# Fitting a nanobody to the RCK domain of BT_1229

An exposed β-sheet poses a mixed chemical problem. Backbone groups along its edge need precisely placed hydrogen-bond partners, while its face sets nonpolar side chains beside charged ones. A binder must cover the former without stranding the latter away from water. The site here belongs to the RCK C-terminal domain of BT_1229, an uncharacterized transporter from Bacteroides thetaiotaomicron.

Target sequence: EDLEIKEKDDANKTFIAAFQVHNPAIFNKSIKDIAQMSYPKFVISRLWRDGHVSIPTSDKVLKEGDRLLVITAEKNVLALTVLFGE

Starting nanobody: EVQLVESGGGLVQPGGSLRLSCAASGRTSFLFVMAWYRQAPGKGRELVAGIFIDGPTEYADSVKGRFTISRDNAKNTLYLQMNSLRPEDTAVYYCVAANNMSLYDLRLREDTFDYWGQGTLVTVSS

All structures and effects on binding are computed predictions, not measurements. Residues are numbered sequentially along each chain, without an antibody numbering scheme.

Initially, the binder's CDR3 loop forms backbone hydrogen bonds with target Thr14, Ile16 and Ala18, while CDR1 lies across the sheet. Each variant is made from, and compared with, the reference, meaning the best design so far. Substitutions carry forward only when their variant becomes the reference.

## 1. Ser102Met

Ser102Met in CDR3 weakens predicted binding. Serine rests against target Phe15, whereas the methionine variant cannot be placed reliably. The longer side chain may lack room, but there are no dependable contacts to confirm this.

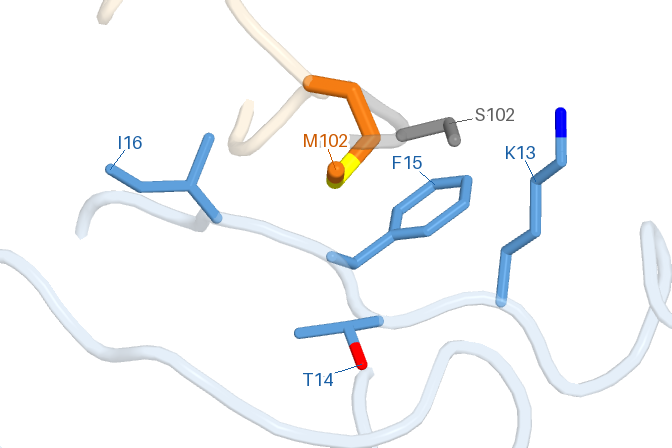
Ser102Met is overlaid on the reference pose near target Lys13 to Ile16, with the old side chain gray, the new one orange and target residues blue. Only one of the repeated predictions is pictured each time, with dashes for its possible hydrogen bonds; some don't hold up in repeat predictions, and the text doesn't count them.

## 2. Leu103Gln

With Leu103Gln, predicted binding is much weaker. This CDR3 leucine shares a backbone hydrogen bond with target Thr14 and lies against Thr14 and Ile16. The variant's pose is uncertain, but a polar amide is plausibly a poor cover for this largely nonpolar patch.

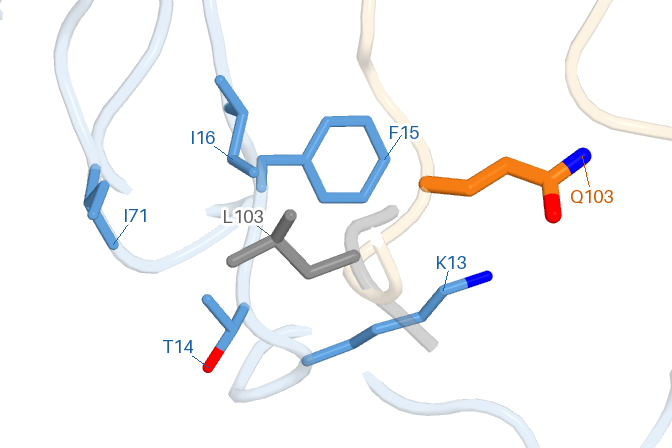
Leu103Gln is shown with target Thr14, Phe15, Ile16 and Ile71.

## 3. Met101Val

Met101Val gives weaker predicted binding. The methionine sits midway along the paired CDR3 segment, its backbone bonded to that of target Ile16. Valine has the same backbone groups, and its variant yields no trustworthy pose, so the contacts leave the loss unexplained.

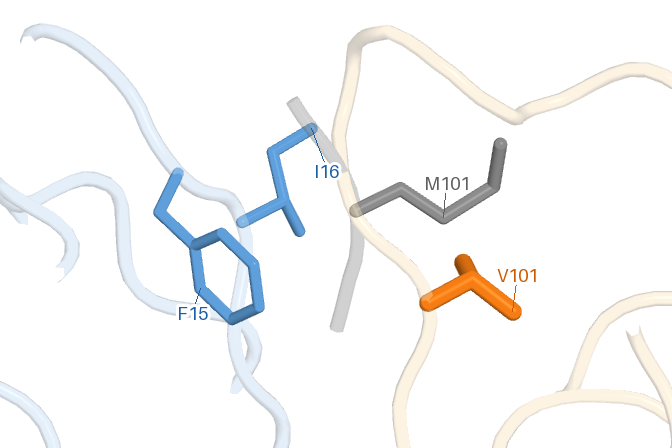
Met101Val is shown beside target Phe15 and Ile16.

## 4. Asp54Glu and Asn100Arg

Together, Asp54Glu and Asn100Arg strengthen predicted binding, and both enter the reference. In CDR2, aspartate has no steady partner. Glutamate, one methylene longer, forms a salt bridge with target Arg46 and touches Trp48 and Leu69. In CDR3, arginine keeps asparagine's contacts with target Phe15 and Ala17 and extends to Val77 on a helix.

Binder Ile53 also gains contact with target Trp48, while binder Arg27 loses its salt bridge to target Glu86. Greater reach may help at either substituted position, but their contributions cannot be separated.

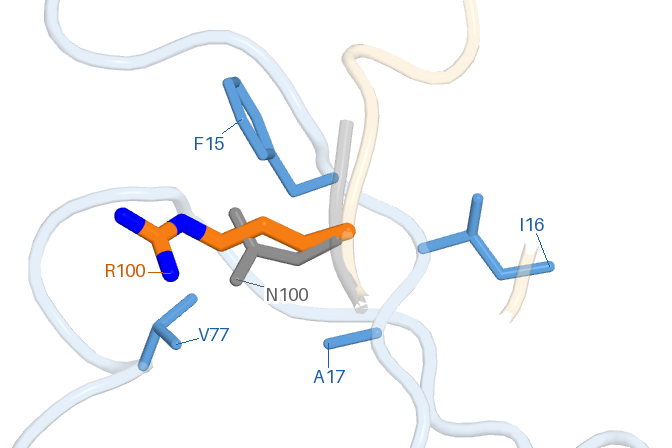
Asn100Arg is shown with target Phe15, Ile16, Ala17 and Val77.

## 5. Met101Leu

Predicted binding becomes much weaker with Met101Leu. The reference pairs its backbone with target Ile16 here, but the variant has no reliable placement. Since valine and leucine are both nonpolar and branched, methionine's flexible, unbranched shape may be what matters.

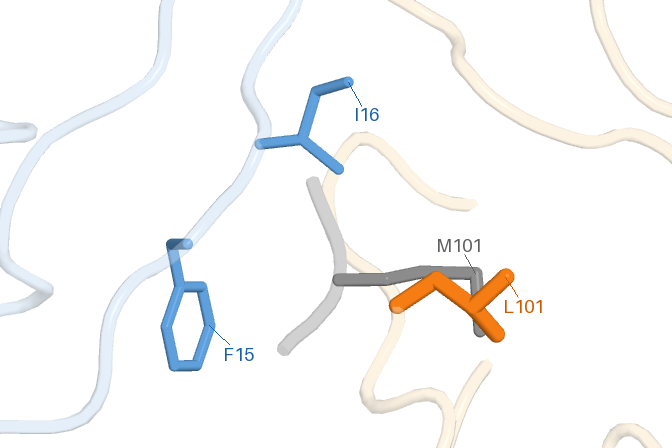
Met101Leu is overlaid on the reference pose beside target Phe15 and Ile16.

## 6. Leu31Phe

Leu31Phe in CDR1 makes predicted binding stronger and is carried forward. Leucine makes no consistent target contact, and phenylalanine only grazes target Ala18. Binder Arg27 also settles against target His22. These small changes do not clearly explain the gain, which may arise indirectly through loop shape.

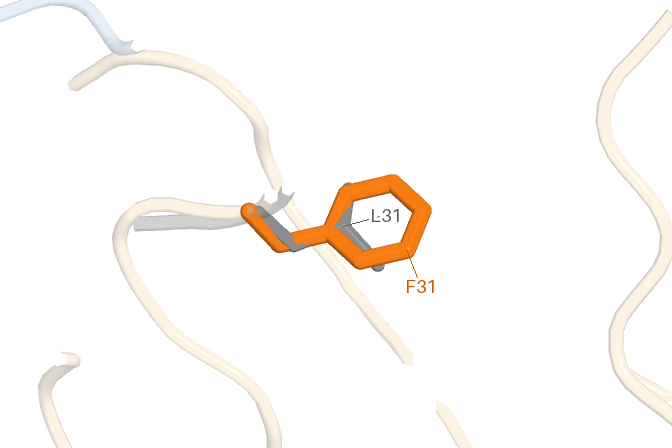
Leu31Phe is shown with no target residue near enough to be drawn.

## 7. Thr28Tyr and Phe30Leu

Combining Thr28Tyr and Phe30Leu in CDR1 leaves predicted binding much weaker. Binder Phe30 nestles among target Ala18, Trp48, Arg67 and Leu68; leucine gives up Trp48 and Leu68 while picking up Gln20. Binder position 28 shifts from target Glu86 to His22, which binder Arg27 no longer leans on. A hydrogen bond from binder framework residue Asn76 to target Arg67 also disappears. Either substitution, or both, could be responsible.

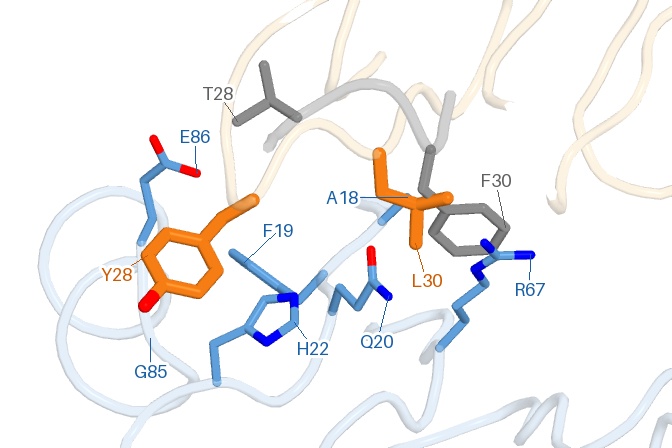
Thr28Tyr and Phe30Leu are shown with target Ala18, Gln20, His22, Arg67 and Glu86.

## 8. Phe30Tyr

Phe30Tyr greatly weakens predicted binding. Tyrosine adds only a hydroxyl to the ring that meets target Trp48 and Leu68, yet the variant cannot be positioned with confidence. The pocket may offer that hydroxyl neither space nor a hydrogen-bond partner.

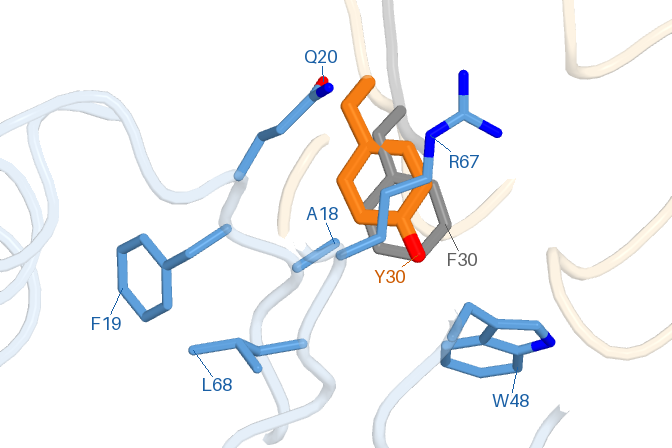
Phe30Tyr is shown among target Ala18, Trp48, Arg67 and Leu68.

## 9. Phe30Met

For Phe30Met, predicted binding is much weaker. Methionine retains contact with target Ala18, Trp48 and Arg67 but misses Leu68, and binder Asn76 loses its hydrogen bond to target Arg67. A flexible nonpolar chain apparently cannot fill this space as a flat ring does.

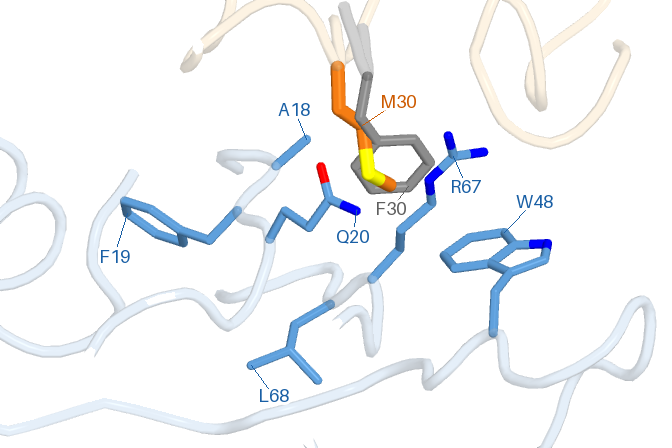
Phe30Met is shown among target Ala18, Trp48, Arg67 and Leu68.

## 10. Leu103Trp

Leu103Trp results in weaker predicted binding. Tryptophan preserves leucine's backbone bond to target Thr14 and its contacts with Thr14 and Ile16. However, binder Ile53 and Glu54 both lose touch with target Leu69, suggesting that the bulky indole is accommodated at the expense of CDR2.

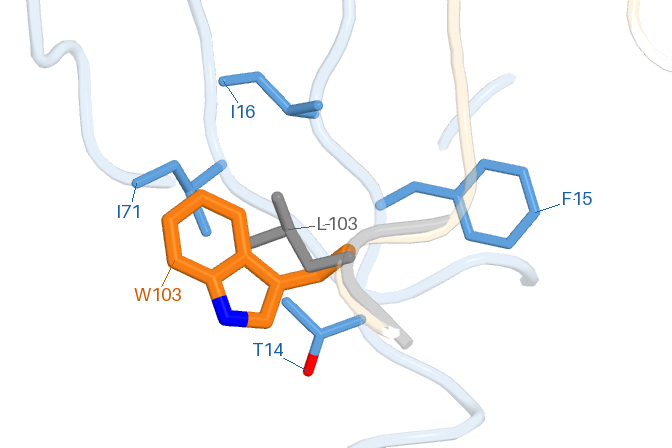
Leu103Trp is shown with target Thr14, Phe15, Ile16 and Ile71.

## 11. Phe30Leu and Leu103Ile

When Phe30Leu accompanies Leu103Ile, predicted binding is much weaker. The original residues occupy the pocket by target Trp48 and the patch by target Ile16, while neither replacement can be located reliably. Removing the ring could suffice, given the other position 30 variants, but isoleucine's own effect is unknown.

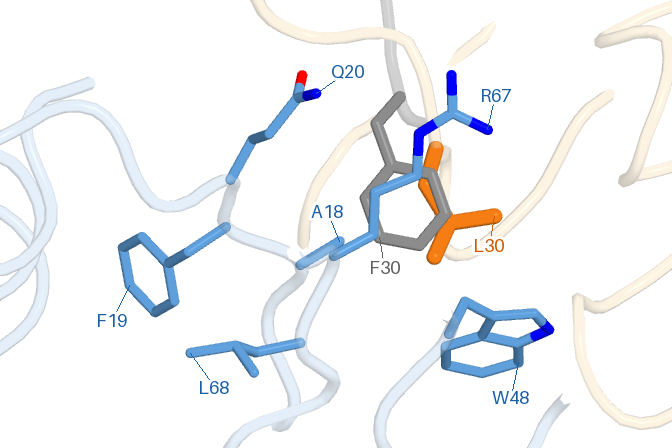
Phe30Leu is shown among target Ala18, Trp48, Arg67 and Leu68.

## 12. Asn99Lys

Asn99Lys in CDR3 makes predicted binding much stronger, and this variant becomes the reference. Lysine keeps the backbone hydrogen bond to target Ala18 and adds a salt bridge to target Glu86, which short, neutral asparagine cannot form. That charge pair probably outweighs the lost contact between binder Glu54 and target Leu69.

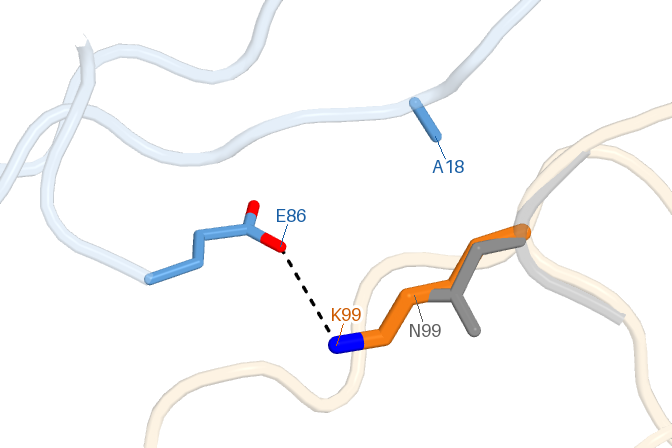
Asn99Lys is shown with target Ala18 and Glu86.

## 13. Leu103Tyr

Leu103Tyr leaves predicted binding essentially unchanged, so leucine stays. Tyrosine maintains the interactions with target Thr14 and Ile16 and also reaches Phe15 and Ile71, while binder Glu54 regains target Leu69. A ring smaller than tryptophan's seems tolerated, but touching more of the target brings no evident benefit.

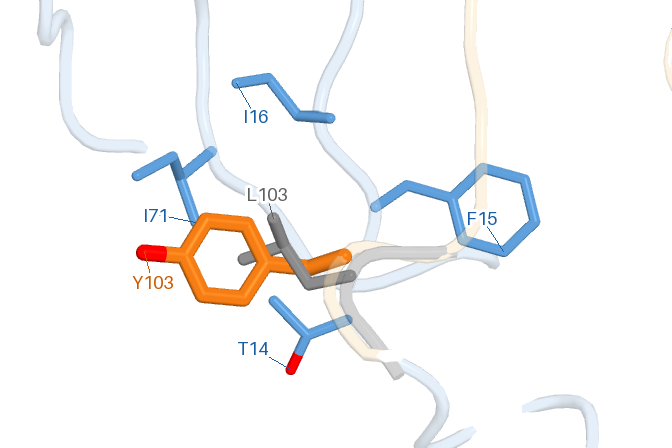
Leu103Tyr is shown with target Thr14, Phe15, Ile16 and Ile71.

## 14. Phe30Thr

Much weaker predicted binding follows Phe30Thr. In the current reference, the ring contacts target Ala18, Phe19, Gln20, Trp48, Arg67 and Leu68. Threonine keeps only Ala18 and Arg67, and binder Arg27 and Thr28 lose contacts with target His22 and Glu86, respectively. New hydrogen bonds to target Arg67, from the threonine and the backbone of binder Ala74, apparently cannot compensate for an underfilled pocket.

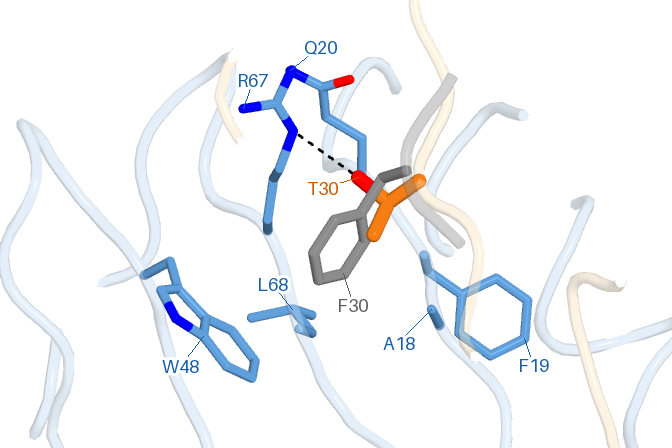
Phe30Thr is shown among target Ala18, Phe19, Gln20, Trp48, Arg67 and Leu68.

## 15. Lys99Arg

Predicted binding is weaker with Lys99Arg. Both the backbone bond to target Ala18 and the salt bridge to Glu86 persist, and binder Glu54 regains target Leu69, so the contacts do not explain the decline. Arginine's broad guanidinium group may fit less well than lysine's compact amine.

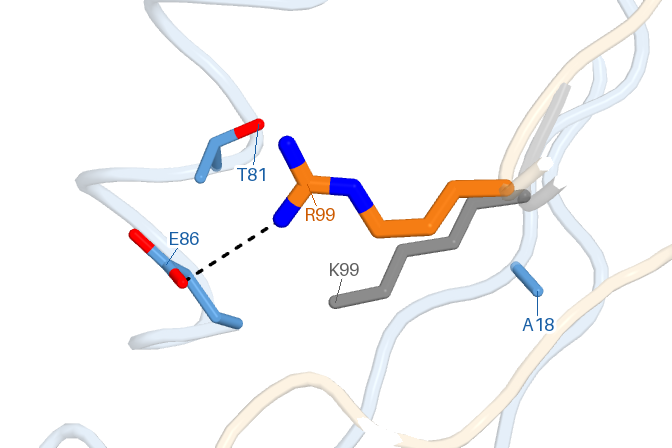
Lys99Arg is shown with target Ala18, Thr81 and Glu86.

## 16. Lys99Ala

Lys99Ala weakens predicted binding. Alanine retains the backbone bond to target Ala18 but loses the salt bridge to Glu86. No other contact changes, which supports the inference that the lysine side chain itself contributes.

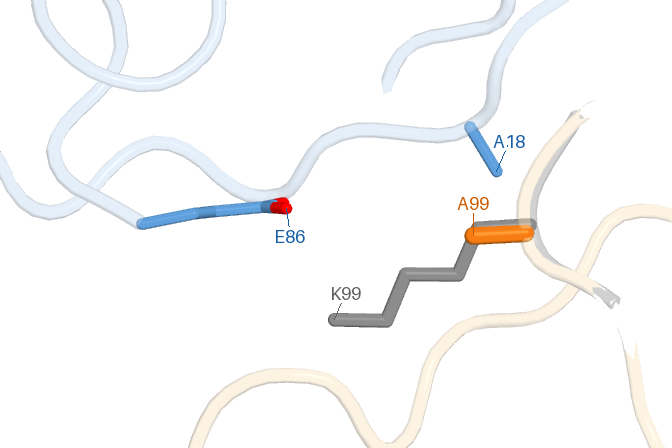
Lys99Ala is shown with target Ala18 and Glu86.

## 17. Ile53Phe

With Ile53Phe in CDR2, predicted binding is weaker. Both side chains lie against target Trp48 and Leu69, but binder Phe30 now trades target Trp48 for Leu69. Target Glu86 also switches its salt bridge from binder Lys99 to Arg27. The larger residue seems to keep its own partners while displacing others.

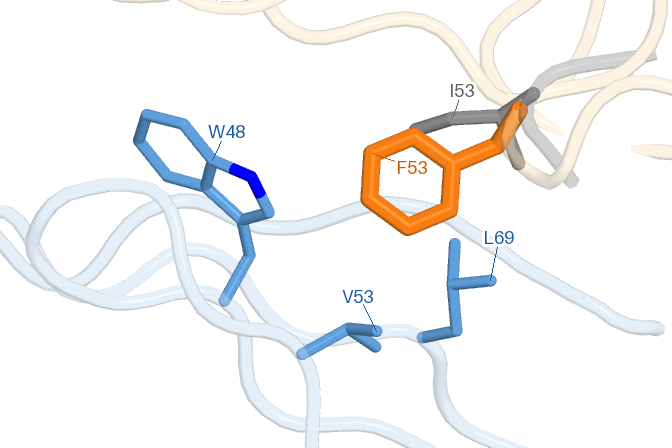
Ile53Phe is shown with target Trp48, Val53 and Leu69.

## What this target wants from a binder

The best design overall is variant 12, carrying Leu31Phe, Asp54Glu, Asn99Lys and Asn100Arg. Its interface is modelled with confidence, and its predicted binding is much stronger than that of the starting nanobody.

Final sequence: EVQLVESGGGLVQPGGSLRLSCAASGRTSFFFVMAWYRQAPGKGRELVAGIFIEGPTEYADSVKGRFTISRDNAKNTLYLQMNSLRPEDTAVYYCVAAKRMSLYDLRLREDTFDYWGQGTLVTVSS

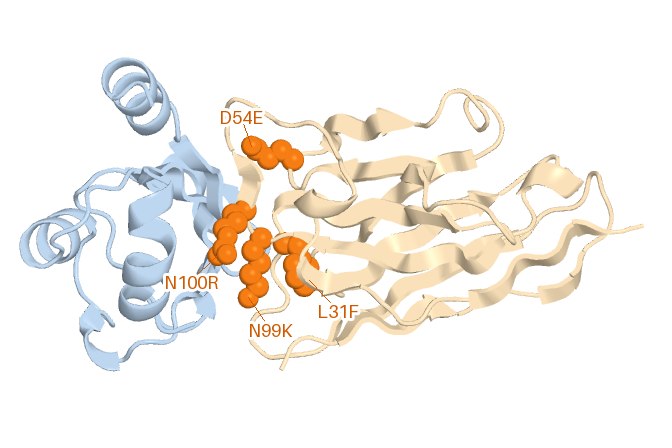
The final complex shows the target in pale blue and the binder in pale orange, with side chains that differ from the start as orange spheres.

The predictions favor a CDR3 whose backbone pairs with the target strand through binder positions 99, 101 and 103. Lysine is preferred at 99, opposite target Glu86, along with methionine at 101, serine over methionine at 102, and leucine or tyrosine at 103.

On the sheet face, they favor binder Phe30 in the pocket by target Trp48 and Leu68, with binder Ile53 nearby. Binder Phe31 helps, perhaps indirectly. The long, charged binder residues Glu54 and Arg100, which reach target Arg46 and Val77 respectively, are supported only as a pair.

The predictions argue against replacing the binder's Phe30, placing valine or leucine at 101, putting glutamine or tryptophan at 103, or enlarging 53 to phenylalanine. Throughout, they favor a close match of side-chain shape as well as chemistry.